# Substitutions in a nanobody designed against Piso0_005737

The target is the Piso0_005737 protein of Pichia sorbitophila, or possibly one domain of it: MILTCRSLDPQYVMRNETQVKSLEIDEVTWQAIITASLRKLYGIFGEASHFDLVQVFNNDPRLQAIIRIHYADESKFINSLMAYTFKLNRFTGGDIEASSHVKVIEILPD

The starting nanobody, numbered sequentially rather than by an antibody scheme, is: QVQLVESGGGLVQAGDSLRLSCAASGLTSDIIAMGWFRQAPGREREFVASIVLIVDRTYGTDSVKGRFAISRDNAKNTMYLQMNSLKPEDTAVYYCAADDLDDTSDDYAYWGQGTQVTVSS

The two are predicted to dock like this:
Amino acid sequence: MILTCRSLDPQYVMRNETQVKSLEIDEVTWQAIITASLRKLYGIFGEASHFDLVQVFNNDPRLQAIIRIHYADESKFINSLMAYTFKLNRFTGGDIEASSHVKVIEILPD
Amino acid sequence: QVQLVESGGGLVQAGDSLRLSCAASGLTSDIIAMGWFRQAPGREREFVASIVLIVDRTYGTDSVKGRFAISRDNAKNTMYLQMNSLKPEDTAVYYCAADDLDDTSDDYAYWGQGTQVTVSS
């Protein structure tokens, strides 16, 4: 099962372009965000969930990633990602204060 | 209860090095980030460097890249800021801070008391 994920709302990015223009979310940072989302909702059982980070988009589109999960874990991942709101710089580092949650924008069978 | 205590500040000359320590107690697995901030008189507190604890990955602001290095000793629950090639512009009170999974505010949730660093010409 393939999930396309977005870290910031396109309208927020447009309204705050100067502030977020140089913002990048690399593979390691995506791993940390998704793991924290799973841990927040499901604790240790969420944190132990397996997923593959297939691709990270740094330029057109930006702030997106594709992950592969087991189809039986769909609800666990969708619920965890949708329920967790956080300050992005707690994961990316730096001083850019942007509130975020991960939105799943596309779901495809493997 | 999370408590943070900074040490290692002092008066040094431009070009010198210092190592700041942040002794931490009461850390839980819900603490996702730690960092160093600084505040010069009459200025706003600014970010210096941070560690994303889940992946043990560090970040530093542009003005200190290549000169300052953040690290930690897991056995001692201590975070360090190694400051090399110090400049008068680095003069400030340095604070360590920690933040948890649930904090959505602009400020980190936990702060130390600060340690003074003064760099003379």

All structures and all effects on binding described here are computed predictions, not measurements.

Mutant 1. The substitution D107S changes a CDR3 aspartate of the nanobody whose backbone forms a hydrogen bond with R90 of the target. The mutant scores above the starting design and becomes the best design so far. Serine keeps the same hydrogen bond, as a main-chain contact needs no particular side chain. The contacts do not explain the gain, although removing a charge from this very acidic loop may reduce repulsion within it.

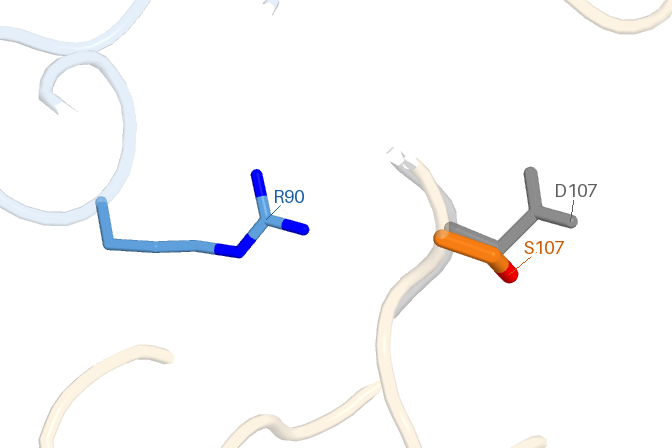
D107S is shown near target R90, with the old side chain in gray, the new one in orange and the target's residues in blue. Each close-up shows one of several predicted models, with close polar atoms joined by dashes; only those that persist from model to model count as bonds in the text.

Mutant 2. In CDR1, A33V enlarges an alanine that rests against target R90. The substitution is predicted to stabilize the complex by a large margin and is carried forward. Valine also lies against R90, and its extra methyl groups probably fill the space beside the arginine more completely. Contacts shift elsewhere too. Nanobody F47, a framework residue, now meets target G93 and exchanges its packing against D95 for a backbone hydrogen bond, while nanobody I54 reaches target T35. Nanobody S29 and D30 lose their hydrogen bond and salt bridge, respectively, to target R39, which suggests that those polar contacts are dispensable.

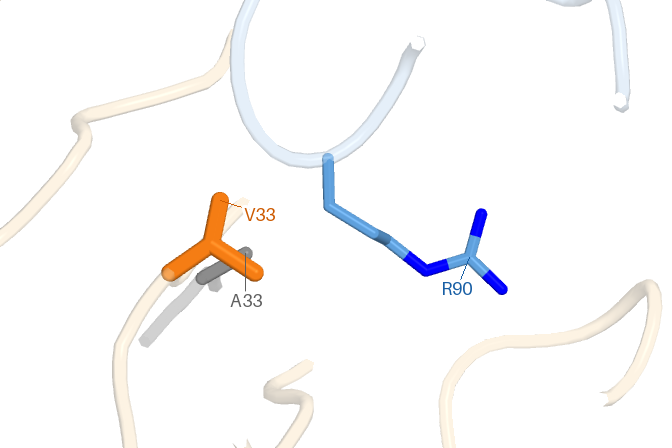
A33V is shown with target R90.

Mutant 3. S50Y puts a large aromatic ring in CDR2, in place of a serine that only grazes target G93. This mutant scores far below the best design so far and is discarded. Its position on the target cannot be predicted reliably, so no new contacts can be assigned. A likely explanation is that the target loop around G93 passes too close to leave room for a side chain much larger than serine.

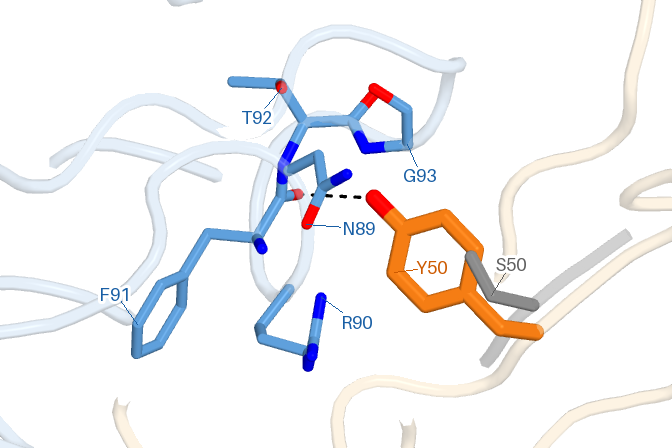
S50Y is shown with target residues N89 through G93.

Mutant 4. R57 of CDR2 forms a salt bridge with target D26 and lies against V28 on the adjoining helix; R57L replaces it with a shorter, uncharged side chain. The change is computed to be strongly unfavorable and is not kept. No dependable binding arrangement emerges for the mutant. Leucine could in principle supply nonpolar contact with V28, but it cannot pair with an aspartate, so the lost positive charge is the probable cause.

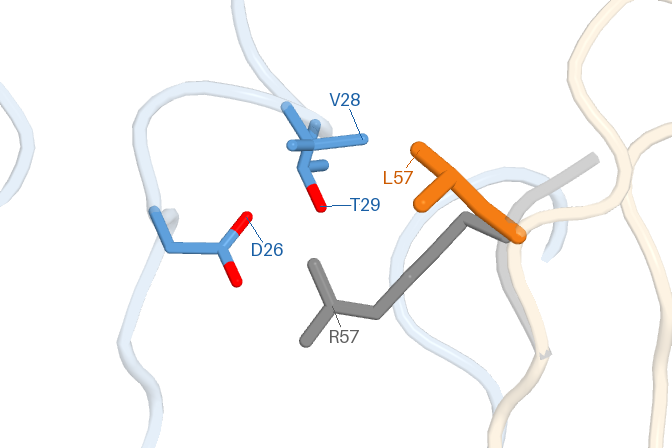
R57L, laid onto the earlier design's pose, is shown with target D26, V28 and T29.

Mutant 5. Y59H exchanges one CDR2 ring for a smaller one. In the best design so far, the tyrosine hydrogen bonds to target T29 and to the backbone of F91, and it sits against F91, T92 and G93. The substitution is expected to help binding, and it joins D107S and A33V. Histidine gives up the bond to T29 and the packing against F91, but it hydrogen bonds to the backbone of both F91 and T92 and stays against T92 and G93. Nearby, nanobody I54 gains contact with target A32 and loses it with R39. The compact ring, with its polar nitrogens, may be a better match for the exposed main chain where this target helix ends.

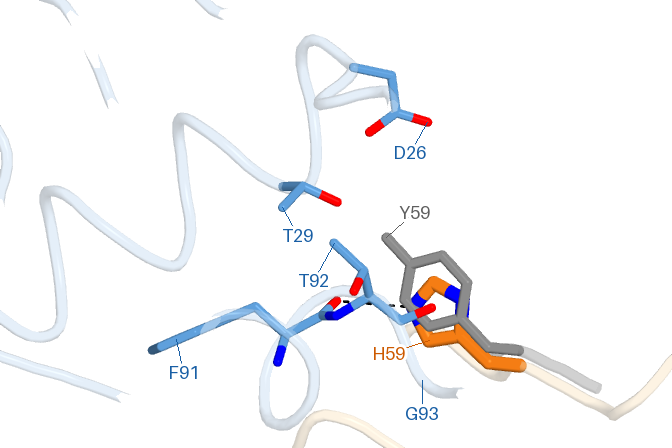
Y59H is shown with target D26, T29, F91, T92 and G93.

Mutant 6. V55 of CDR2 nestles against V28, Q31 and A32 on one face of a target helix, and V55Q makes it longer and polar. The mutant is predicted to destabilize the complex severely, so valine stays. The prediction does not settle on a trustworthy placement for the nanobody. Target V28 and A32 offer a nonpolar surface that suits a compact branched side chain, and a glutamine amide would probably shed water there without finding enough hydrogen bonds in return.

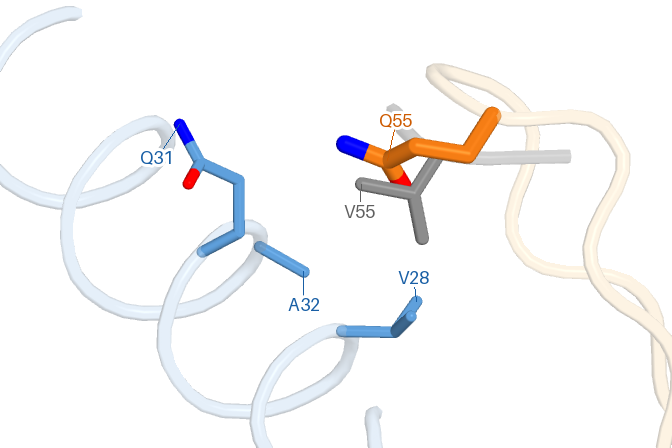
V55Q, laid onto the earlier design's pose, is shown with target V28, Q31 and A32.

Mutant 7. D99G removes the side chain of a CDR3 aspartate that both contacts target R90 closely and forms a salt bridge with it. This is expected to hurt binding greatly, and the mutant is set aside. The modelled complex is too uncertain for its contacts to be read. Several nanobody residues gather around R90, and the loss of a carboxylate placed to balance its charge is the likely problem. Glycine may also loosen the base of CDR3.

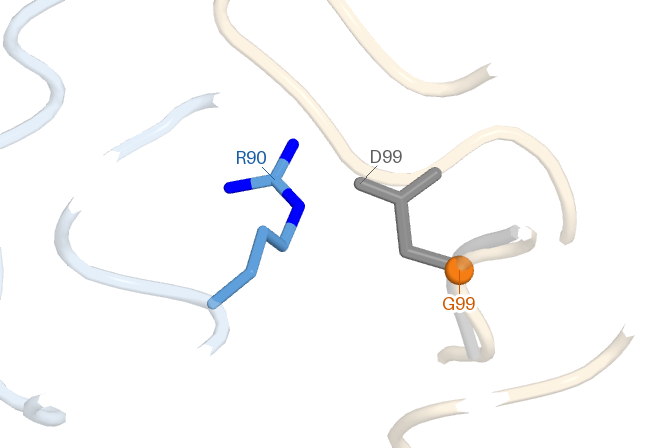
D99G is shown with target R90.

Mutant 8. I32 of CDR1 leans on the aromatic ring of target F91, and I32Q substitutes a polar side chain of broadly similar size. The substitution is computed to be highly unfavorable and is dropped. How this mutant would sit on the target is left unresolved. The result suggests that F91 needs a hydrophobic partner here, a role that an amide fills poorly.

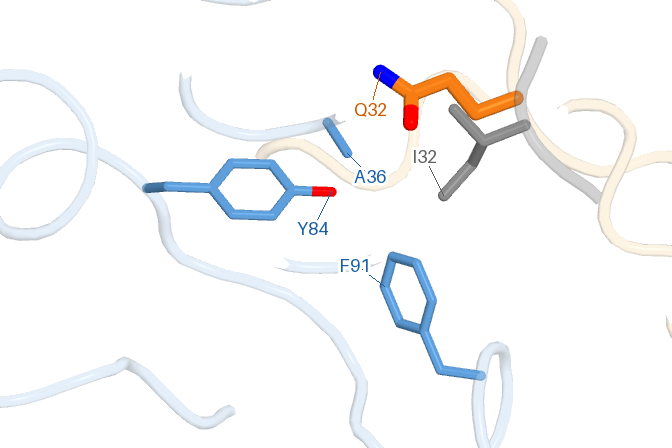
I32Q is shown with target A36, Y84 and F91.

Mutant 9. D103N neutralizes a CDR3 aspartate that makes only glancing contact with target K87 and R90. The mutant scores about level with the best design so far, which is retained. Asparagine remains at the fringe of R90. Nanobody D102 trades its packing against target K40 for a salt bridge, and D106 gains a backbone hydrogen bond to R90, while L101 loses its backbone bond to target Y84. Although it lies near basic residues, D103 forms no salt bridge, which may be why its charge matters so little.

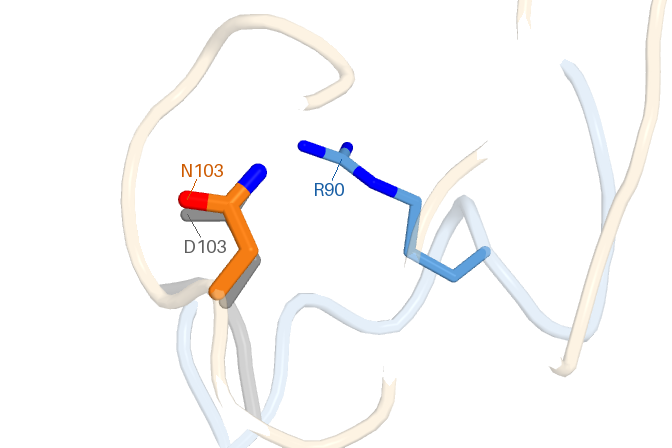
D103N is shown with target R90.

Mutant 10. S50E returns to the CDR2 serine at the edge of target G93 and introduces a longer, acidic side chain. The change is predicted to destabilize the complex markedly and is not adopted. Glutamate does press against G93 and hydrogen bonds to its backbone, but nanobody F47 loses its backbone bond to target D95. Taken with S50Y, this points to a cramped site where added bulk disturbs the neighboring contacts. Partly burying a negative charge may add to the cost, and a new hydrogen bond evidently does not guarantee a better predicted complex.

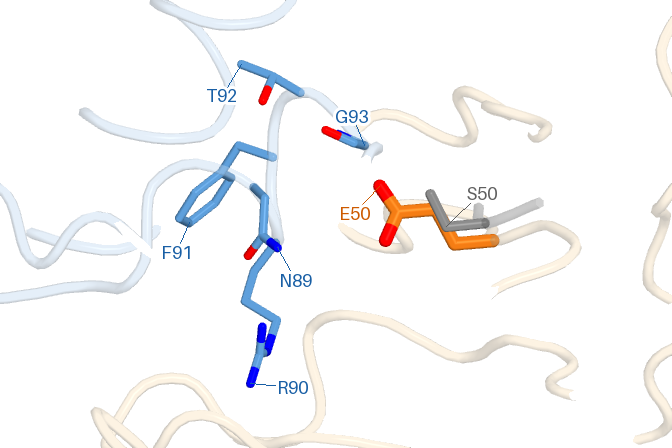
S50E is shown with target residues N89 through G93.

Mutant 11. R57K places lysine at the CDR2 position where arginine pairs with target D26 and contacts V28. The substitution is computed to be essentially neutral, and arginine is kept. Lysine reproduces both the salt bridge and the contact with V28, and nanobody H59 picks up contact with target F91. Set beside R57L, the result suggests that this position needs a positive charge on a long side chain, and that either basic residue can provide it.

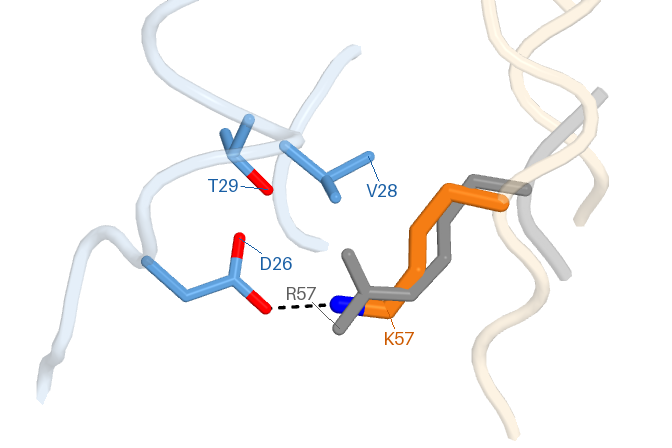
R57K is shown with target D26, V28 and T29.

Mutant 12. I32F replaces the CDR1 isoleucine that contacts target F91 with an aromatic residue. Little change in binding is expected, so the best design so far stands. Phenylalanine stays against F91 and extends to R90. Elsewhere, nanobody L101 gains contact with target A36 but loses its bond to Y84, D102 switches from packing to a salt bridge with K40, and I54 leaves target A32. Since phenylalanine is tolerated and glutamine is not, nonpolar character appears to matter more here than exact shape.

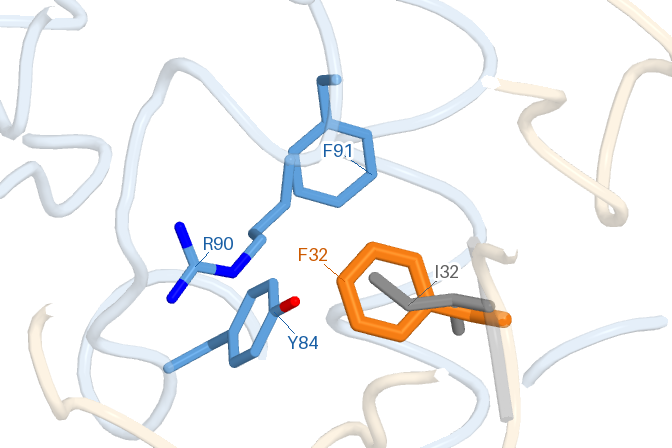
I32F is shown with target Y84, R90 and F91.

Mutant 13. In the best design so far, D102 of CDR3 lies against target K40 without forming a salt bridge; D102S shortens it and removes its charge. The mutant scores about the same and is not taken forward. Serine only brushes K40, and the other contacts are unchanged. This pairing seems to contribute little, in keeping with mutants 9 and 12, where a salt bridge to K40 appears without any net predicted gain.

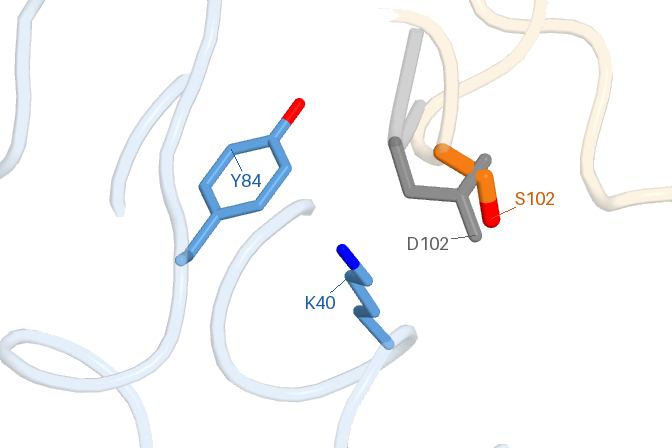
D102S is shown with target K40 and Y84.

Mutant 14. S105G strips the side chain from a CDR3 serine that hydrogen bonds to target R90 through its backbone. The change is predicted neither to stabilize nor to destabilize the complex appreciably, and serine remains. Glycine preserves the bond to R90, although nanobody L101 loses its bond to target Y84 and D102 its contact with K40. As at position 107, the useful contact seems to come from the main chain.

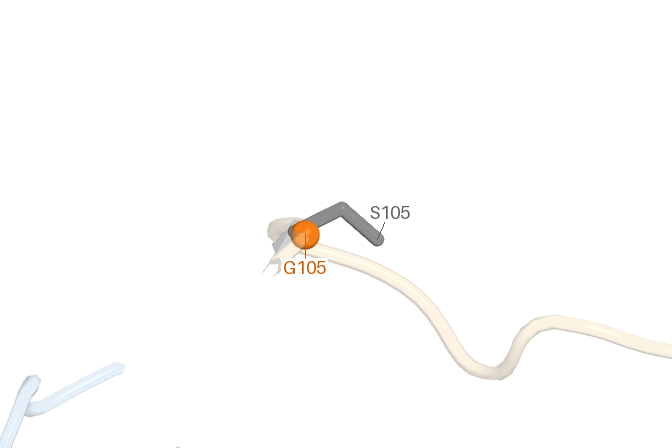
S105G is shown alone, as no target residue is close enough to be drawn.

Mutant 15. D99E lengthens by one methylene group the CDR3 aspartate that contacts target R90 and forms a salt bridge with it. The mutant scores far below the best design so far and is rejected. Glutamate keeps both interactions, and nanobody D106 gains a backbone bond to R90. However, F47 loses contact with target G93, L101 with the Y84 hydrogen bond, and D102 with K40. The L101 and D102 losses also occur in neutral mutants, so the contacts do not readily explain so large a drop. Together with D99G, the result suggests that the site needs a carboxylate at the reach of aspartate, and that a longer one strains the fit around R90.

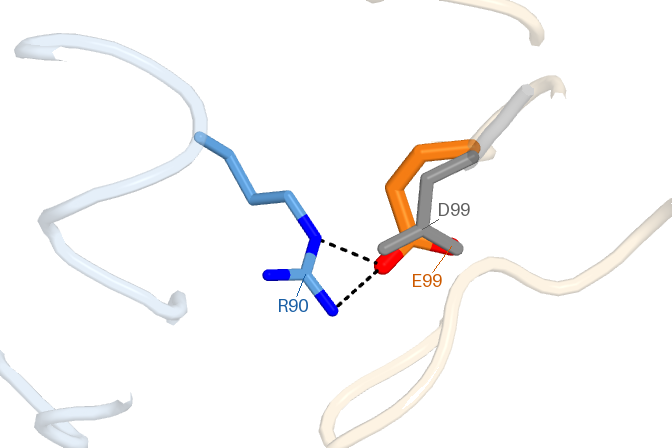
D99E is shown with target R90.

Mutant 16. T104A trims a CDR3 threonine that rests on T85 in a target loop. The substitution is computed to have little net effect and is not retained. Alanine still touches T85. Nanobody L101 gains contact with target A36 and moves its backbone hydrogen bond from Y84 to K40, while D102 loses contact with K40. A methyl group apparently suffices at position 104, and this stretch of CDR3 seems able to rearrange at little cost.

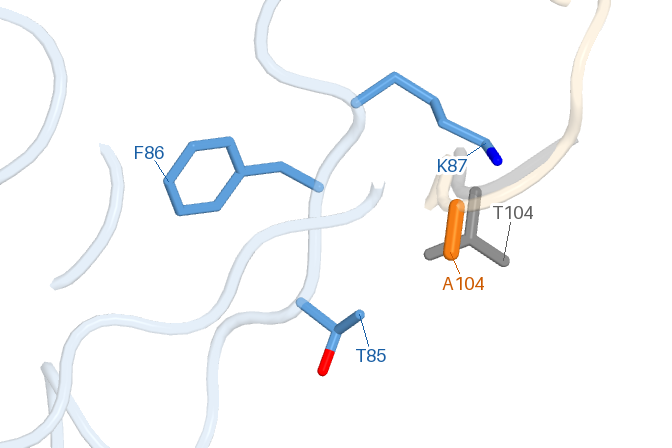
T104A is shown with target T85, F86 and K87.

The best design overall is mutant 5, which combines D107S, A33V and Y59H. It scores far above the starting design, and its interface is predicted with confidence. Its sequence is: QVQLVESGGGLVQAGDSLRLSCAASGLTSDIIVMGWFRQAPGREREFVASIVLIVDRTHGTDSVKGRFAISRDNAKNTMYLQMNSLKPEDTAVYYCAADDLDDTSDSYAYWGQGTQVTVSS

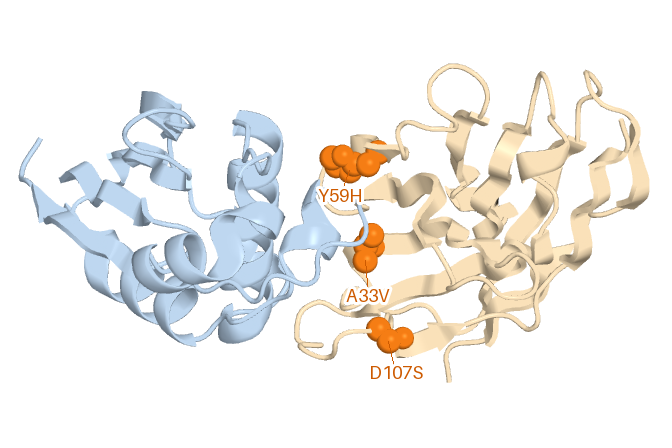
The whole final complex is shown with the target in pale blue, the nanobody in pale orange and the side chains that differ from the start as orange spheres.

The predictions favor a binder built around target R90 and F91. Around R90 they favor aspartate at nanobody position 99, valine over alanine at 33, and serine over aspartate at 107. The backbones of residues 105 and 107 and the untested Y108 complete that site. Against F91 they favor a hydrophobic residue at 32, either isoleucine or phenylalanine, alongside the untested V52. At 59, histidine is preferred to tyrosine for meeting the target backbone at F91 and T92. The target helix bearing V28 and A32 is best served by a compact nonpolar residue at 55, and the nearby D26 by arginine or lysine at 57.

Nanobody positions 102 to 105 each tolerate the substitution tried and yield no predicted gain. The changes that the predictions disfavor are a polar glutamine at 32 or 55, loss of the positive charge at 57, removal or lengthening of the aspartate at 99, and a side chain much larger than serine at 50, where the target loop around G93 appears to leave little room.